# Tuning a minibinder's sheet against ribose-5-phosphate isomerase

The target, ribose-5-phosphate isomerase from Alteromonadales (possibly one domain of it): MKYGLIILVLLSSSAFANNELSVCESHQSKYEKQSCLNQLIEEKKRDLRVITAEVNAIVVSQEETGISRGLGKEFSLNTENFKTYLNSHCSLYLGAIGANMGTGSVVASMECEYVMLEQRIKALSFIKR

The starting minibinder, 63 residues long: MAYVYEDKDNELLEIEINGAIYAILRDKKTGKIYVFPFDPGAEKISEEEAEKYLEKYLKEAAQ

The site was a helical surface of the target, with small or neutral side chains (V50, T52, A53, N56, A57, V60) set among charged ones (R46, R49, E54, E64, K128). The binder covered it with four strands and a loop. Binder L25, Y34 and F36 lay over the largely neutral stretch, while binder D7, E14 and K32 formed salt bridges to target K128, R49 and E64, respectively.

All structures and binding effects here came from computation, not experiment. Each trial was compared with the parent, meaning the best design up to that point.

## The charged contacts and the middle of the sheet

Trial 1: With E14W, K32N and F36N in place, predicted binding was far weaker than for the parent. The first two substitutions removed the charges paired with target R49 and E64, and the third removed a ring resting against target T52, N56, F75 and T79. The variant could not be placed reliably on the target, and any of these losses might have been responsible.

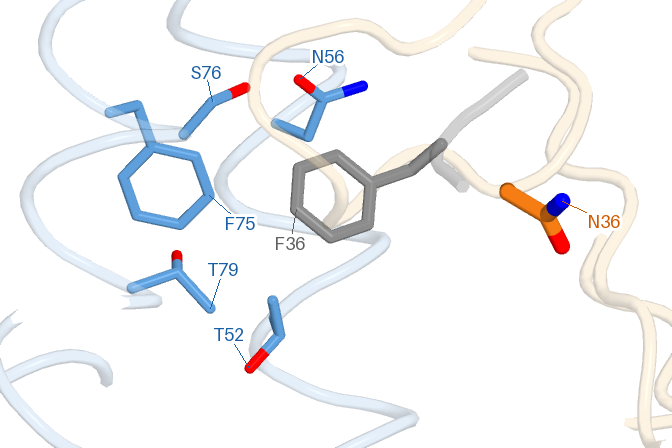
F36N overlaid on the parent's pose, with the old side chain gray, the new one orange, and target T52, N56, F75 and T79 blue. In every panel, a dashed line is a polar contact in that particular model; the text goes by what most predictions agree on, which may be fewer bonds.

Trial 2: For the Y5K and E14D variant, the interface was predicted to bind better. On strand 1, binder Y5 had leaned on target V50, whereas K5 formed a salt bridge with target E54, despite sitting near target K128. The shorter D14 kept the bridge to target R49. Binder Y3 picked up target V50 and binder I21 reached R49, while binder L25 lost target A53. The new charge pair was a plausible source of the gain, though neither substitution was tested alone. Both were carried forward.

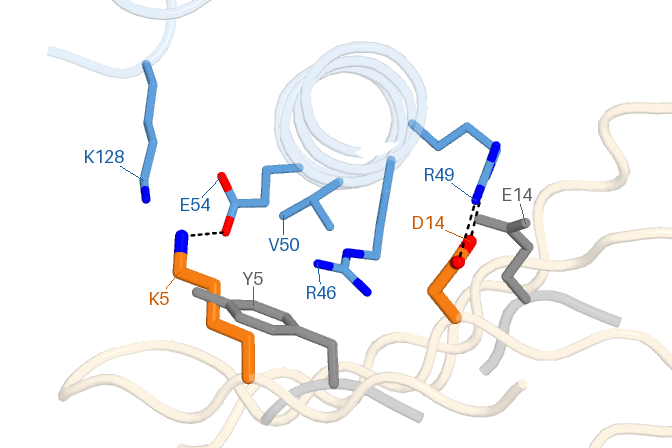
Y5K and E14D with target R46, R49, V50, E54 and K128.

Trial 3: If I had to sum up the prediction for N10F, L12V and F36M, it'd be much worse. In the parent, binder N10 only grazed target E54, L12 covered target V50, and F36 met target T52 and N56. No dependable complex emerged, so keeping positions 12 and 36 hydrophobic was not enough in this combination.

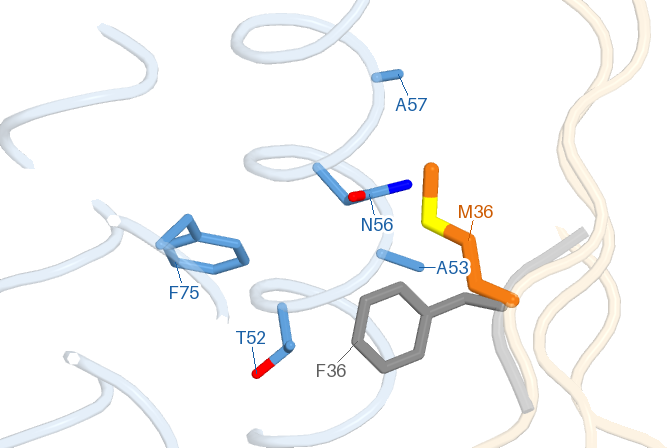
F36M on the parent's pose, near target T52, A53 and N56.

Trial 4: When introduced into this binder, L25Q severely impaired predicted binding. Binder L25, on strand 3, had nestled against target E54 and A57, and the variant had no convincing binding mode. Glutamine is close to leucine in size, which suggested that the trouble lay in burying a polar amide without good hydrogen-bond partners.

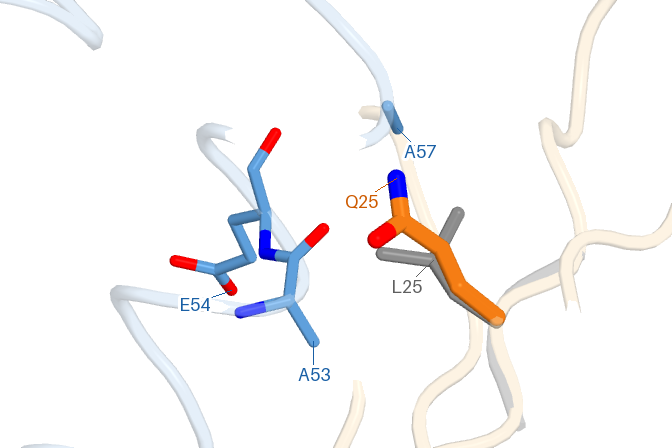
L25Q on the parent's pose, beside target A53, E54 and A57.

Trial 5: K32Q and F36H were predicted to weaken binding greatly. Glutamine could not replace the lysine's charge opposite target E64, and histidine offered target T52 and N56 a smaller, more polar ring. The binder's placement became uncertain, and the two effects could not be separated.

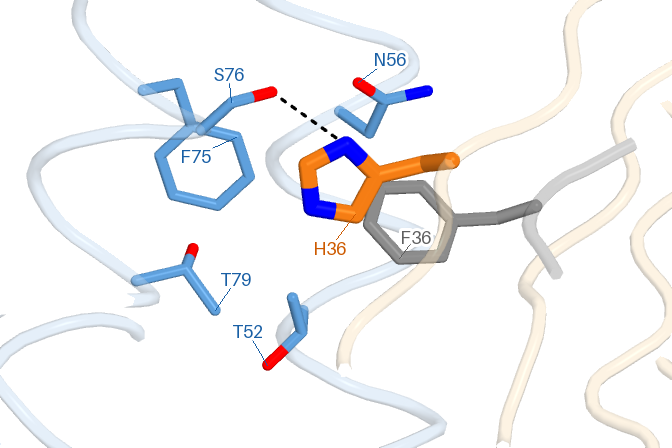
F36H with target T52, N56, F75, S76 and T79.

Trial 6: The binder bearing L25F and F36A fell far short of the parent in the predictions. It added bulk where leucine had met target E54 and A57, and removed bulk over target T52 and N56. With no trustworthy complex to inspect, crowding at one spot and a gap at the other remained guesses.

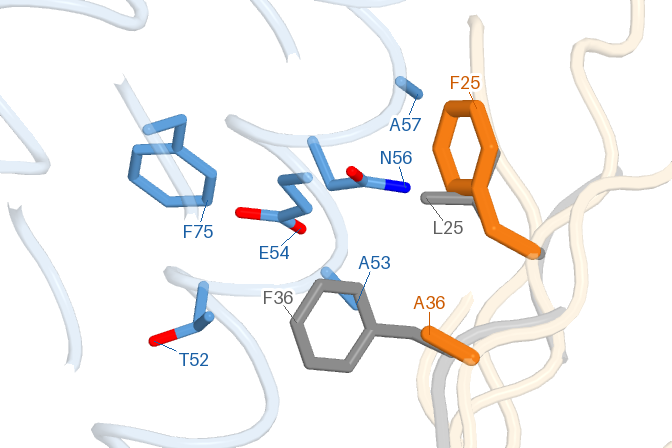
L25F and F36A on the parent's pose, facing target T52, E54, N56 and A57.

Trial 7: With Y3D, D7Q and L25R in place, computed binding was far weaker than the parent's. The binder gave up the ring covering target R46 and V50 and the acid paired with target K128, and put a long, charged side chain opposite target A57. Target E54 was a conceivable partner for that arginine, but no reliable arrangement appeared.

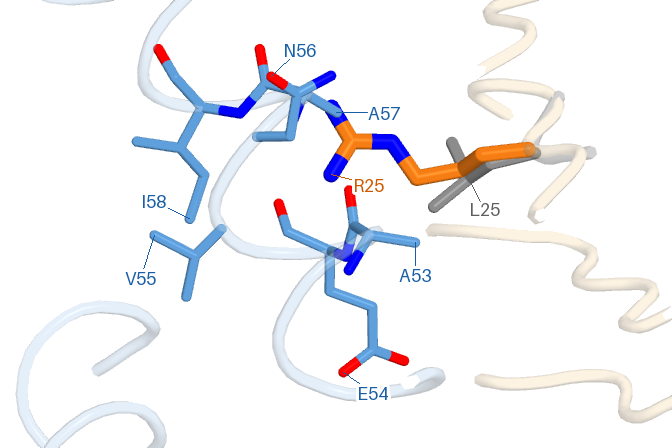
L25R on the parent's pose, along target A53 to I58.

Trial 8: The L25E variant was predicted to bind much worse. A carboxylate replaced the leucine next to target E54 and A57, and the model found no clear fit. Repulsion from E54 may have contributed, but neutral glutamine had also failed, so lost hydrophobic contact was the simpler inference.

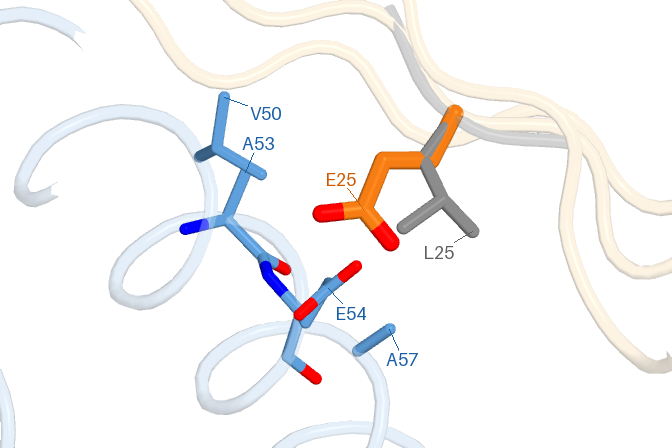
L25E on the parent's pose, with target V50, A53, E54 and A57.

## Strand 4 and the following loop

Trial 9: In a word, the prediction for Y34I and F38D was worse. Binder I34 still touched target A57 and V60. In the loop, D38 stayed against target R49 and added a salt bridge to it, but lost the phenylalanine's contact with target T52. Binder L25 and F36 both gained target A53. Those additions apparently did not repay the loss of one or both rings.

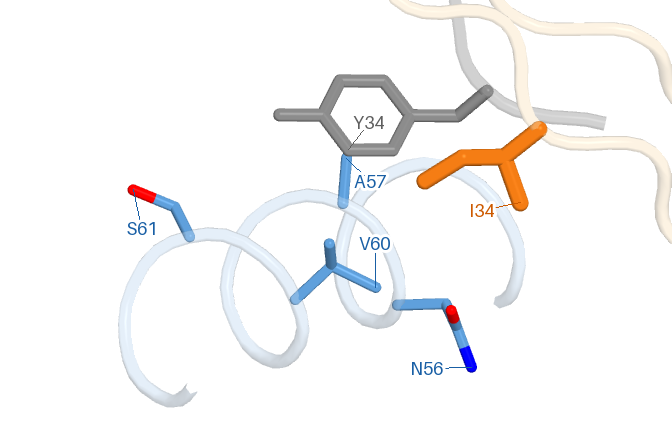
Y34I with target N56, A57, V60 and S61.

Trial 10: Introduced alone, F36A sharply impaired modelled binding. Phenylalanine had rested on target T52 and N56, whereas alanine kept no consistent contact, and the binder shifted. Position 36 seemed to need enough side chain to reach the helix.

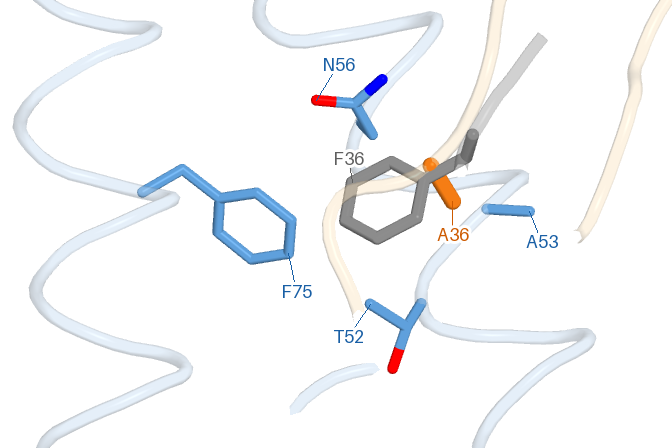
F36A with target T52, A53, N56 and F75.

Trial 11: F38I was predicted to weaken binding by a wide margin. Binder F38 had lain against target R49 and T52, and the variant could not be positioned with confidence. Isoleucine is also hydrophobic, so shape probably mattered: a flat ring can lie along an arginine in a way that a branched chain cannot.

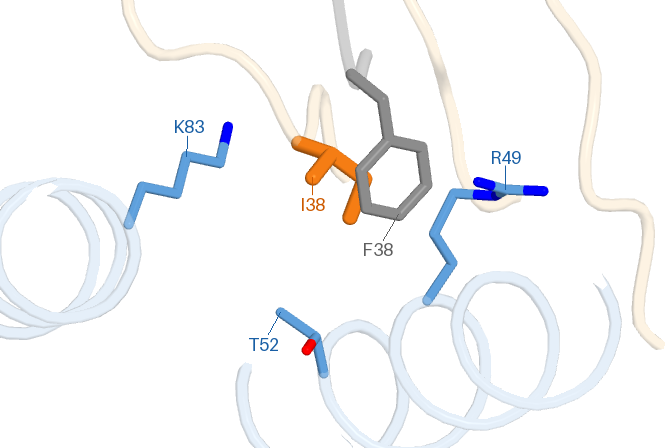
F38I with target R49, T52 and K83.

## Around the target's arginines

Trial 12: The binder bearing Y3E, I21L and A23K badly underperformed the parent in the calculations. Binder Y3 had covered target R46 and V50, I21 had touched target R49, and A23 had just brushed target A53. No credible complex resulted. Losing the tyrosine or forcing lysine into an alanine's space could each have explained that.

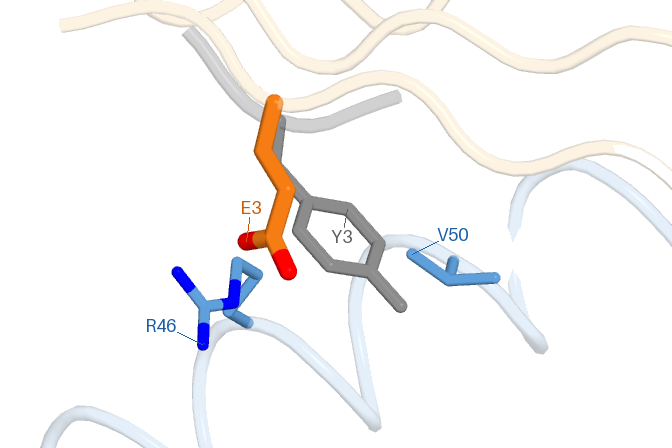
Y3E on the parent's pose, beside target R46 and V50.

Trial 13: With D14L, L25Q and F36E in place, expected binding was far weaker than for the parent. The acid bridging to target R49 was gone, and the side chains facing target E54, A57, T52 and N56 turned polar, leaving no well-defined pose. L25Q had been very damaging alone, so this said little about the other two.

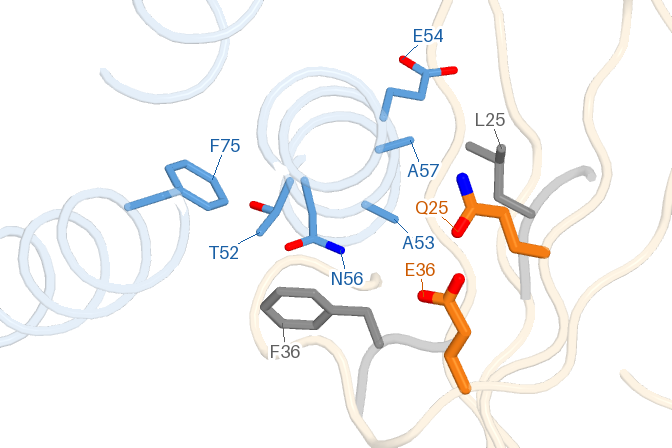
F36E and L25Q on the parent's pose, facing target T52, E54, N56 and A57.

Trial 14: For the I21H variant, the interface was predicted to bind far better. Histidine on strand 3 sat against target R49, just as isoleucine had. Elsewhere, binder L12 gained target E54, and binder F36 traded target T52 for A53. These small changes did not explain so large a gain, although a flat, polar ring might suit the arginine's guanidinium group. This variant became the parent.

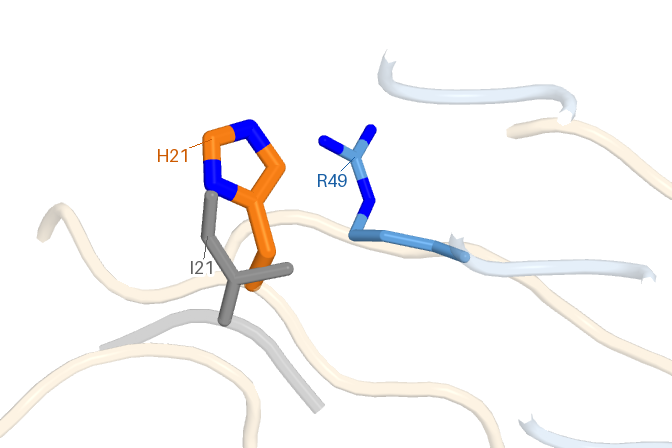
I21H beside target R49.

Trial 15: I'd sum up the prediction for Y3L, H21E and F38D as much worse. Binder L3 kept target R46 but lost V50, and D38 lost target T52. Both E21 and D38 formed salt bridges with target R49, and binder M1 gained a backbone hydrogen bond to target R46. Since R49 already had binder D14 as a partner, more acids may have been poor compensation for the lost rings.

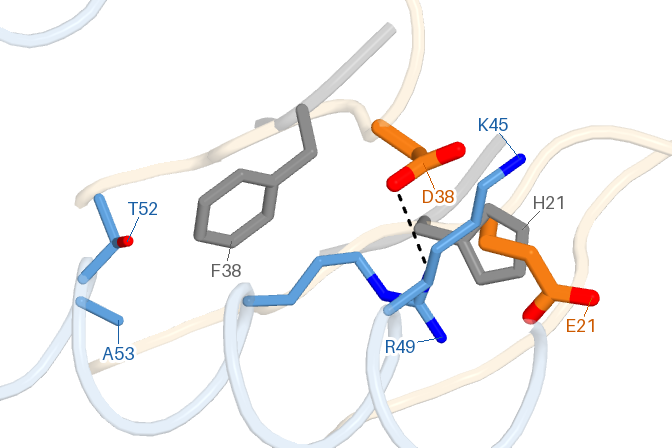
F38D and H21E with target K45, R49, T52 and A53.

## Along the target helix from V50 to V60

Trial 16: Introduced together, L12G, L25F and F38Q heavily impaired predicted binding. Glycine removed the side chain touching target V50 and E54 and may have loosened strand 2. Phenylalanine enlarged the residue facing target E54 and A57, and glutamine replaced the ring on target R49 and T52. The complex was too uncertain to single out a cause.

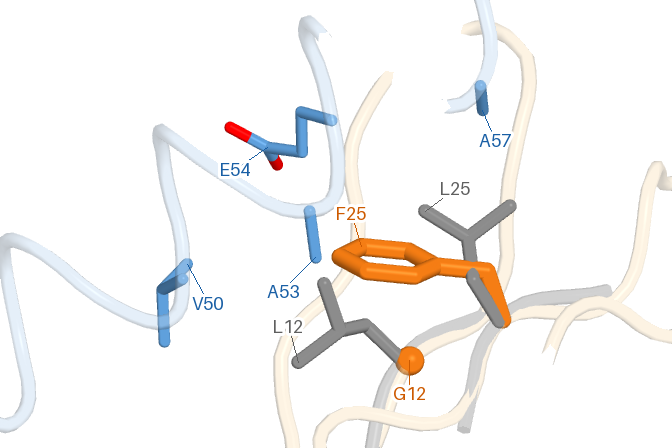
L25F and L12G on the parent's pose, with target V50, A53, E54 and A57.

Trial 17: Y34H, F36L and P37S were predicted to strengthen binding. Binder H34 retained target A57 and V60, while L36 kept target A53 and N56 and added T52. Position 37 made no lasting contact as either proline or serine. Binder L25 regained target A53, and binder L12 lost target E54. Leucine may have fitted the helix more closely, or removing proline may have relaxed strand 4, but neither idea was tested separately. All three were kept.

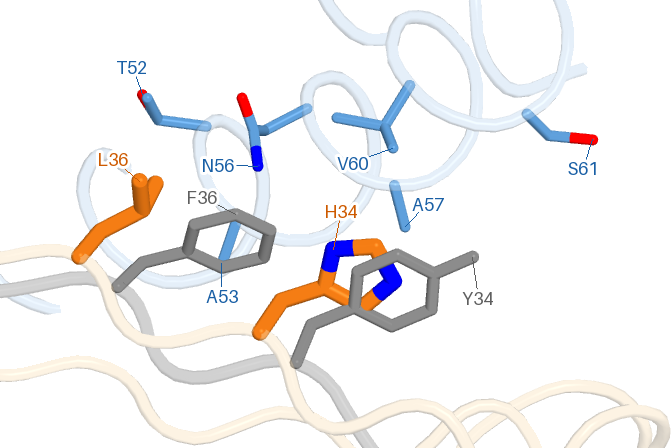
F36L and Y34H with target T52, A53, N56, A57 and V60.

## The whole interface

The best design came from trial 17 and carried Y5K, E14D, I21H, Y34H, F36L and P37S. It was predicted to bind far better than the starting design, with a confidently modelled interface.

Its sequence: MAYVKEDKDNELLDIEINGAHYAILRDKKTGKIHVLSFDPGAEKISEEEAEKYLEKYLKEAAQ

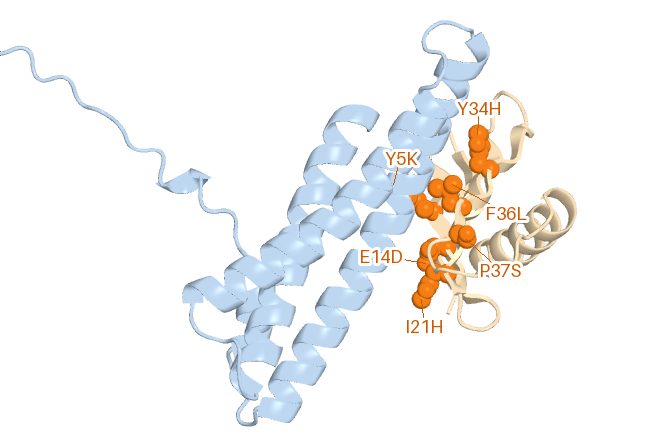
The final complex, with the target pale blue, the binder pale orange, and side chains that differ from the start as orange spheres.

The predictions favored a hydrophobic center, with leucines at binder positions 25 and 36 covering target T52, A53, E54, N56 and A57. Around target R49, they favored histidine at binder 21, phenylalanine at 38 and an acid at 14. The best design also had binder Y3 and L12 over target V50, binder H34 over target A57 and V60, and binder K5, D7 and K32 paired with target E54, K128 and E64. Those positions, like 14, changed only in combinations, so their individual worth was less certain.

The clearest things to avoid were a polar or acidic residue at binder 25, trimming 36 to alanine, and swapping the ring at 38 for isoleucine. Variants that traded rings for extra salt bridges to target R49 also lost ground, so the predictions favored charge pairs that left the central packing and the rings around R49 intact.